The head-tail adaptor protein from Pseudomonadota poses a mixed chemical problem. At this site, greasy leucine, isoleucine and valine side chains lie among acids and arginines, so a binder has to cover nonpolar surface while accommodating groups that prefer water.

The target sequence is: MLDELKDDITRSLTGTLRPAALYRATTIDDGYGNQVPGGWGSPHACEGVRGSYDAQYAGEAGIPRTAARIELLAGTLDMAPERLDKIEIDGGAWLIVEIEVDPAGVLWVCQCSEATP

The starting minibinder, 75 residues long, is: SKELKKLLKKLKKAKDPKEKEEIVDKIIAKPEHLKGEFGWSDKFAEIFSKNRENIKKFDPGYLKRMADYLIEQNQ

This is the structural model for those sequences.
Amino acid sequence: MLDELKDDITRSLTGTLRPAALYRATTIDDGYGNQVPGGWGSPHACEGVRGSYDAQYAGEAGIPRTAARIELLAGTLDMAPERLDKIEIDGGAWLIVEIEVDPAGVLWVCQCSEATP
Amino acid sequence: SKELKKLLKKLKKAKDPKEKEEIVDKIIAKPEHLKGEFGWSDKFAEIFSKNRENIKKFDPGYLKRMADYLIEQNQ
């Protein structure tokens, strides 16, 4: 029903949100057949909004006070975000802890902890 | 809110598509209604509401689809 709005909302709202980038951790072969950390992959550009959680809600849900609630405009991102992906937005870096999509399918709603750039 | 509840009640009773769209337009004109119905942040709800007329350029019937969704979700 509202899933059909995603492309229309993306086209109408592109350029109105904050620029953001999604990064996914890579692995490399250590020369012995093991996969070890390879650092962050290439950025996936998107647009989003960085916010915070209401204090009462965060307390009830067990969400740390330092968590960010980052909304990514799904139509601007070329892949689905996953836990442990990194978001860079507004000069900060954030690790995704949990993800949900809004009822209309427009936003990836990411609960994030602070990360190093 | 009391205003949102009144608007949703009117929306459920409306039979004319144009009337439904007018009611939905009133609902989405206030970001606080969007936060309640979609769980959007204050910032995103404001941006969506501010741009609601621009969305019509790409989807002239989107208010009708939103009306159907809101009716279904608030039965």
């Amino acid at each position: 029903m509202l899933d059909e709005l995603k492309d229309d909302i993306t086209r109408s709202l592109t350029g109105t949100l904050r620029p953001a980038a999604l990064y996914r951790a890579t692995t490399i072969d250590d020369g012995y057949g093991n996969q070890v950390p390879g650092g962050w992959g290439s950025p996936h550009a998107c647009e989003g909004v960085r916010g915070s959680y209401d204090a009462q809600y965060a307390g009830e849900a067990g969400i740390p006070r330092t968590a960010a609630r980052i909304e990514l405009l799904a139509g601007t991102l070329d892949m689905a975000p996953e836990r442990l992906d990194k978001i860079e937005i507004d000069g900060g870096a954030w690790l995704i802890v949990e993800i949900e999509v809004d009822p209309a399918g427009v936003l990836w709603v990411c609960q994030c902890s602070e990360a190093t750039p | 809110s009391k205003e949102l509840k009144k608007l949703l009640k009117k929306l459920k009773k409306a039979k004319d598509p144009k009337e439904k769209e007018e009611i939905v337009d009133k609902i989405i004109a206030k970001p606080e209604h969007l936060k309640g119905e979609f769980g959007w942040s204050d910032k995103f709800a404001e941006i969506f509401s501010k741009n609601r007329e621009n969305i019509k350029k790409f989807d002239p019937g989107y208010l009708k689809r939103m009306a159907d969704y809101l009716i279904e979700q608030n039965q």

All structures and outcomes here are computed, so treat them as plausible predictions that no experiment has checked. Each candidate is built on the working design, meaning the best so far, and compared with it.

## Candidate 1: position 51

The substitution is N to W at position 51, in binder helix 4, where asparagine rests against target L13. Set against the working design, the variant is predicted to bind far worse. It has no reliable bound arrangement, so I can only infer that the indole is too large for this spot.

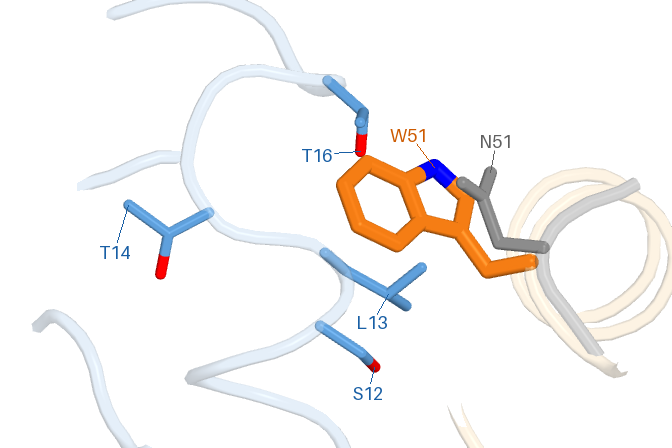
N to W at position 51, overlaid on the earlier pose, with the old side chain gray, the new one orange and target S12, L13, T14 and T16 blue. Each close-up shows one of several predicted models, with close polar atoms joined by dashes; a bond that most other predictions lack is treated as absent in the text.

## Candidate 2: position 43

K to Y at position 43 replaces a helix 4 lysine that lies against target V49 and hydrogen bonds to the backbone of target R50. The binder is expected to be much looser. The model cannot place it confidently; a rigid ring may not fit where a flexible chain does.

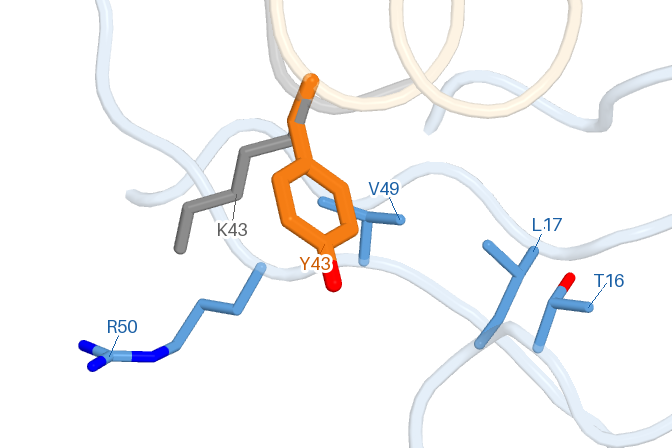
K to Y at position 43, with target T16, L17, V49 and R50.

## Candidate 3: position 69

Y to F at position 69 removes the hydroxyl from a helix 5 ring that touches target L2. The model gives greatly improved binding, and this becomes the working design. F69 reaches target L2, L5, P103 and A104, while binder Q73 also meets P103. This nonpolar patch probably accepts the ring more readily without a hydroxyl that must shed water.

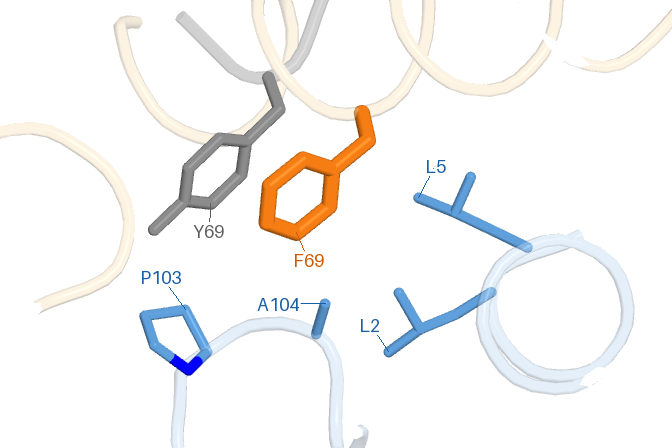
Y to F at position 69, with target L2, L5, P103 and A104.

## Candidate 4: position 40

W to M at position 40 replaces a loop tryptophan that hydrogen bonds to target D102 and packs against it and L107. In this binder, the change sharply reduces predicted binding. No trustworthy pose emerges. Methionine lacks both the broad ring and the NH donor, and either loss could matter.

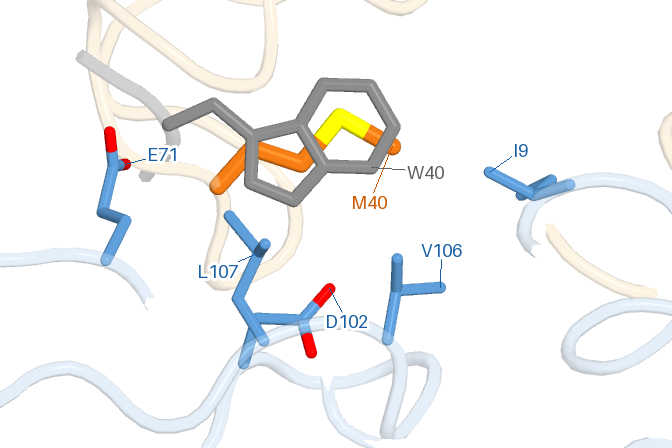
W to M at position 40, overlaid on the earlier pose, with target D102, V106 and L107.

## Candidate 5: positions 58 and 69

This pairs F to L at position 58, whose helix 4 ring touches target S12, with F to S at position 69, which covers target L2, L5, P103 and A104. Modelled binding is judged far worse. The binder shifts, L58 meets target L73, and S69 hydrogen bonds to the target P103 backbone. Binder F48 loses target I9 and L13. Uncovering the nonpolar patch is a plausible cost, though neither substitution is tested alone.

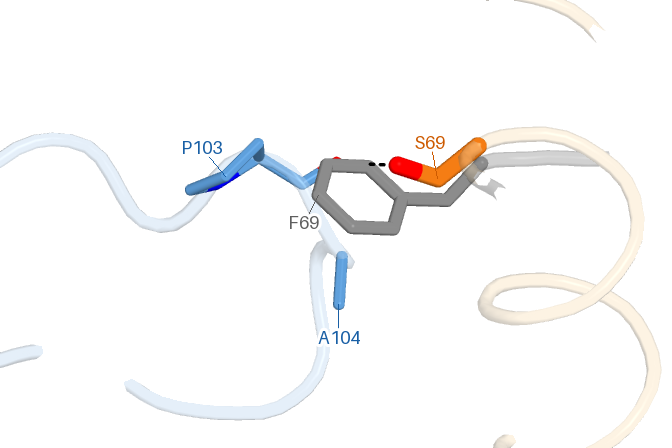
F to S at position 69, with the old binder overlaid on the new pose beside target P103 and A104.

## Candidate 6: position 58

F to Y at position 58 adds a hydroxyl to the ring beside target S12. Binding is expected to be on par with the working design, so F58 stays. Y58 touches target R11 as well as S12, and binder I55 gains target D8 and I9, but the extra contacts bring no evident benefit.

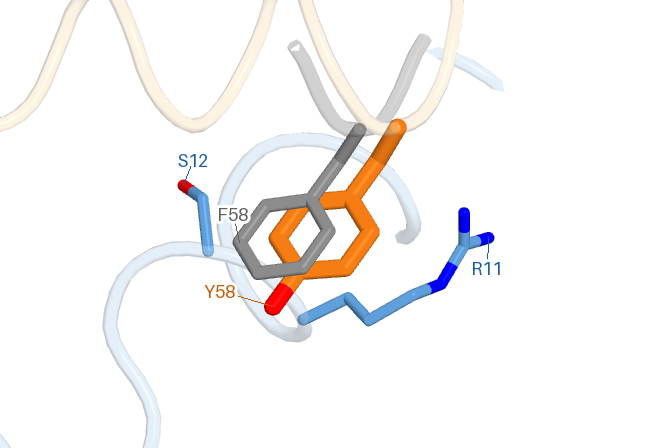
F to Y at position 58, with target R11 and S12.

## Candidate 7: position 39

G to E at position 39 adds a side chain to a loop residue whose backbone hydrogen bonds to target R69. The prediction is severely impaired binding, with no dependable pose. An acid near arginine sounds attractive, but the loop may need glycine's small size or unusual backbone angles.

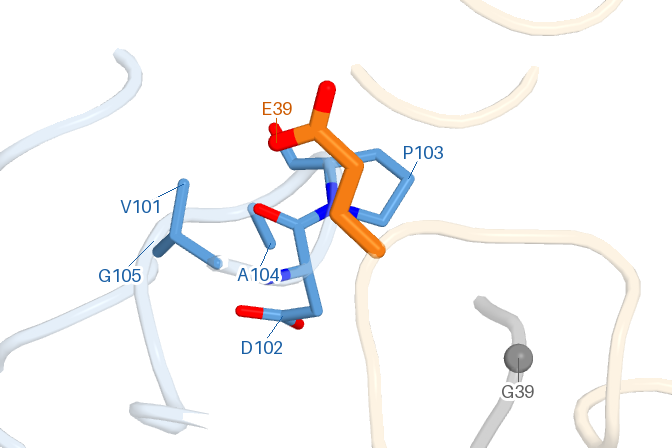
G to E at position 39, overlaid on the earlier pose, with target V101 through G105.

## Candidate 8: position 44

F to R at position 44 replaces a helix 4 ring surrounded by target L13, L17, L73, V106 and L107. This greatly reduces computed binding. The model finds no convincing placement, probably because burying a charge among hydrocarbons is costly.

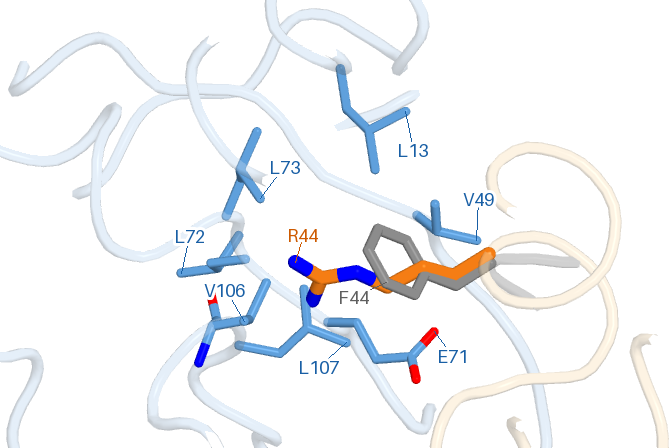
F to R at position 44, overlaid on the earlier pose, with target L13, L73, V106 and L107.

## Candidate 9: position 59

D to N at position 59 changes a loop aspartate that sits against another acid, target D8. The variant's predicted binding is far better, and N59 joins F69 in the working design. The amide still touches D8 and hydrogen bonds to its backbone, as well as to target R11 and S12. The likely explanation is that asparagine removes charge repulsion and adds a donor while keeping nearly the same shape.

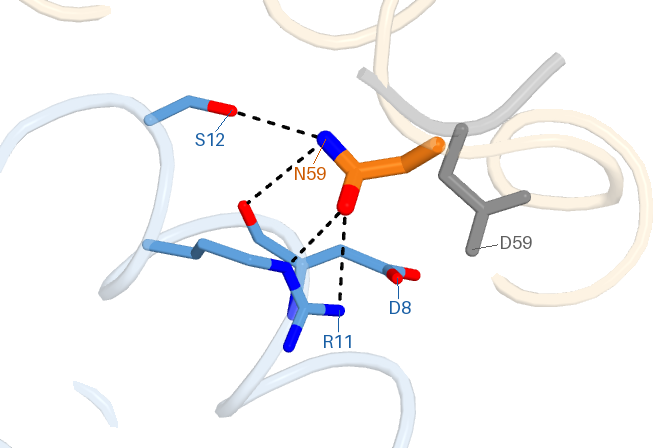
D to N at position 59, with target D8, R11 and S12.

## Candidate 10: positions 43 and 48

Both substitutions are in helix 4: K to Q at position 43, which contacts target V49 and R50, and F to L at position 48, which contacts target I9. The binder is expected to be looser. Q43 only grazes the target, while L48 keeps I9. Elsewhere, binder F38 loses target A104, G39 its bond to target R69, and W40 its contact with target V106. Loosening of that segment may explain the result, but I cannot assign it to either substitution.

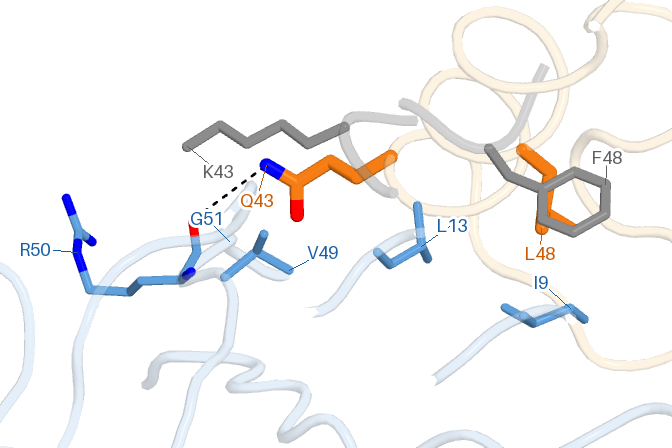
K to Q at position 43 and F to L at position 48, with target I9, L13, V49 and R50.

## Candidate 11: positions 48 and 59

F to L at position 48, beside target I9, now accompanies N to H at position 59, whose amide bonds to target D8, R11 and S12. The model gives strongly impaired binding. L48 retains I9, and H59 bonds to D8 and S12 but merely touches R11. Binder residues 38 to 40 lose the same contacts as in candidate 10, which casts suspicion on the shared leucine without isolating it.

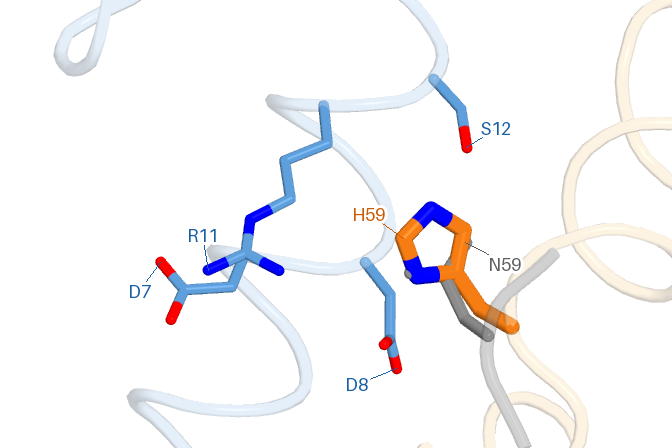
N to H at position 59, with target D7, D8, R11 and S12.

## Candidate 12: position 65

R to N at position 65 replaces a helix 5 arginine that lies against target E4 and forms a salt bridge with target D8. The change reduces predicted binding. N65 touches target L5 instead, and a short, neutral amide presumably cannot make up for the lost charge pairing.

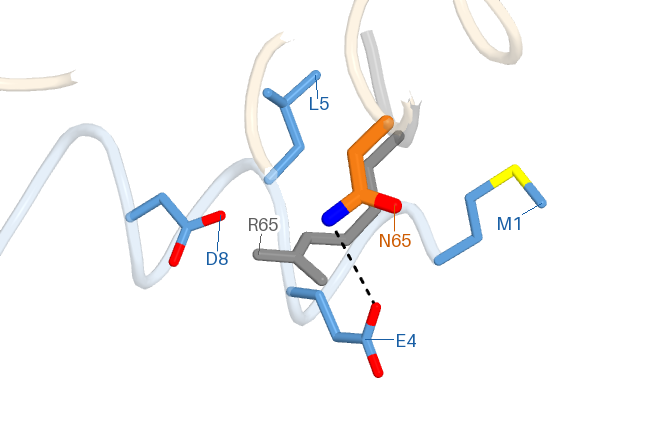
R to N at position 65, with target E4, L5 and D8.

## Candidate 13: positions 59 and 62

N to V at position 59 replaces the amide bonded to target D8, R11 and S12, while Y to W at position 62 enlarges a helix 5 ring on target L5 and D8. Computed binding comes out far worse than the working design's. Both new residues touch only D8. The missing hydrogen bonds and the lost L5 contact could each contribute.

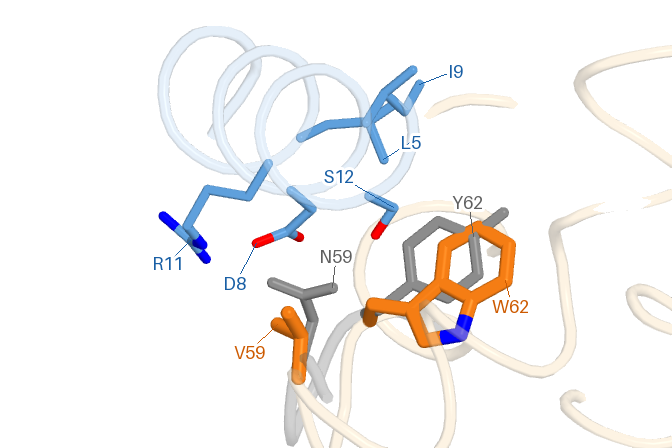
N to V at position 59 and Y to W at position 62, with target L5, D8, R11 and S12.

## Candidate 14: position 43

K to E at position 43 reverses the charge of the residue contacting target V49 and the R50 backbone. Expected binding is about level with the working design, which keeps K43. E43 retains V49 without the hydrogen bond, and binder F44 loses target L73. Apparently neither that bond nor the positive charge is essential, which fits shape being tyrosine's problem here.

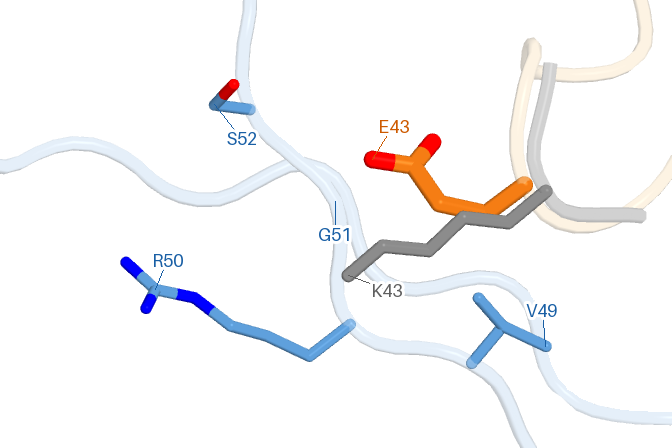
K to E at position 43, with target V49, R50, G51 and S52.

## Candidate 15: position 47

I to L at position 47 moves a branch point in a helix 4 side chain touching target L17. The prediction is essentially unaltered binding, and I47 stays. L47 keeps L17 and adds target T16, so these similar hydrocarbons seem to do the same job.

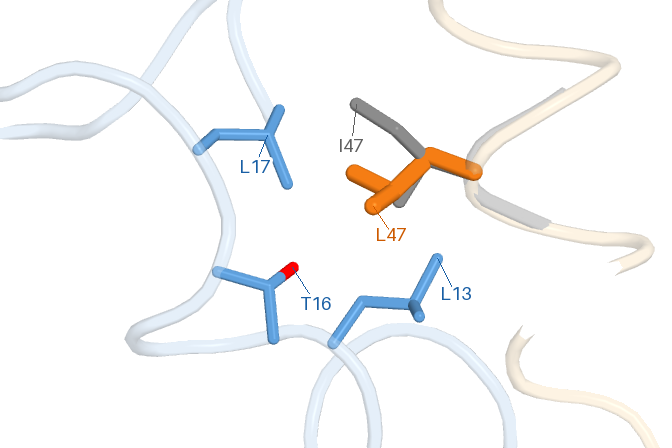
I to L at position 47, with target L13, T16 and L17.

## Candidate 16: positions 59 and 69

N to Q at position 59 lengthens the amide bonded to target D8, R11 and S12, and F to Y at position 69 restores the hydroxyl beside target L2, L5, P103 and A104. Together they sharply reduce modelled binding. Q59 touches D8 and R11 but bonds only to R11, while Y69 loses P103. Candidate 3 suggests that the hydroxyl is costly; glutamine's share is uncertain.

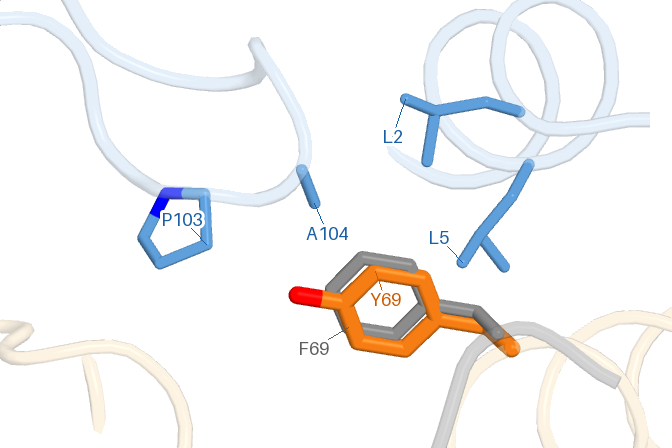
F to Y at position 69, with target L2, L5, P103 and A104.

## Candidate 17: positions 37 and 62

E to L at position 37 changes a helix 3 residue that just brushes target P103, and Y to F at position 62 trims the ring on target L5 and D8. Predicted binding is judged better, and both are carried forward. L37 still only brushes P103 and F62 keeps the same partners, so the contacts do not explain the gain. Less polar side chains may be cheaper to shield from water, but neither substitution is isolated.

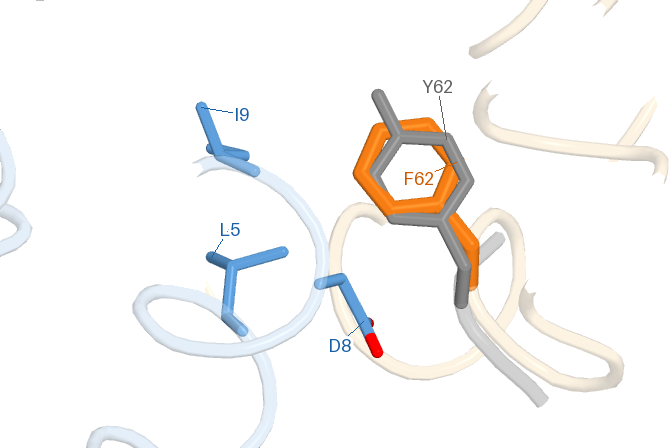
Y to F at position 62, with target L5, D8 and I9.

## The resulting design

The best design overall is candidate 17, which carries L37, N59, F62 and F69 and is predicted to bind far better than the start, with a confidently modelled interface.

Its sequence is: SKELKKLLKKLKKAKDPKEKEEIVDKIIAKPEHLKGLFGWSDKFAEIFSKNRENIKKFNPGFLKRMADFLIEQNQ

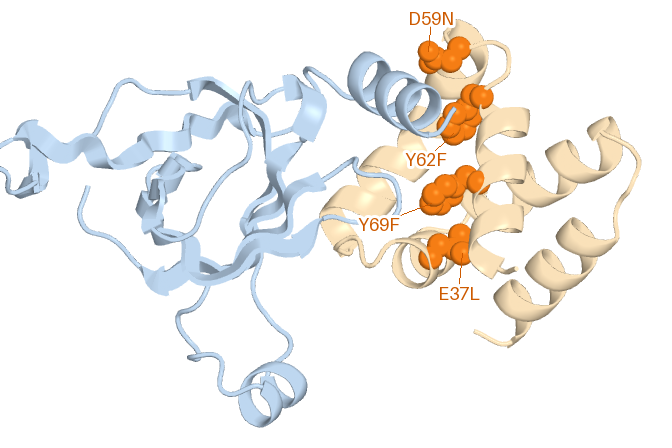
The final complex, with the target pale blue, the binder pale orange and side chains that differ from the start as orange spheres.

## What this target wants

The predictions favor nonpolar rings on the target's greasy patches: binder F44 among target L13, L17, L73, V106 and L107, and binder F69 between the target's N-terminal helix and its P103 loop. Binder F48, F62 and L37 also look favorable, although their evidence comes only from paired substitutions. In the loop before binder helix 4, the predictions favor keeping G39 and W40.

Around target D8, they favor a compact, neutral amide at binder position 59 and a salt-bridging arginine at 65. There is room for glutamate at 43, leucine at 47 or tyrosine at 58. They argue against an acid at 39 or 59, arginine at 44, methionine at 40, a hydroxyl on the ring at 69, and bulky aromatics at 43 or 51.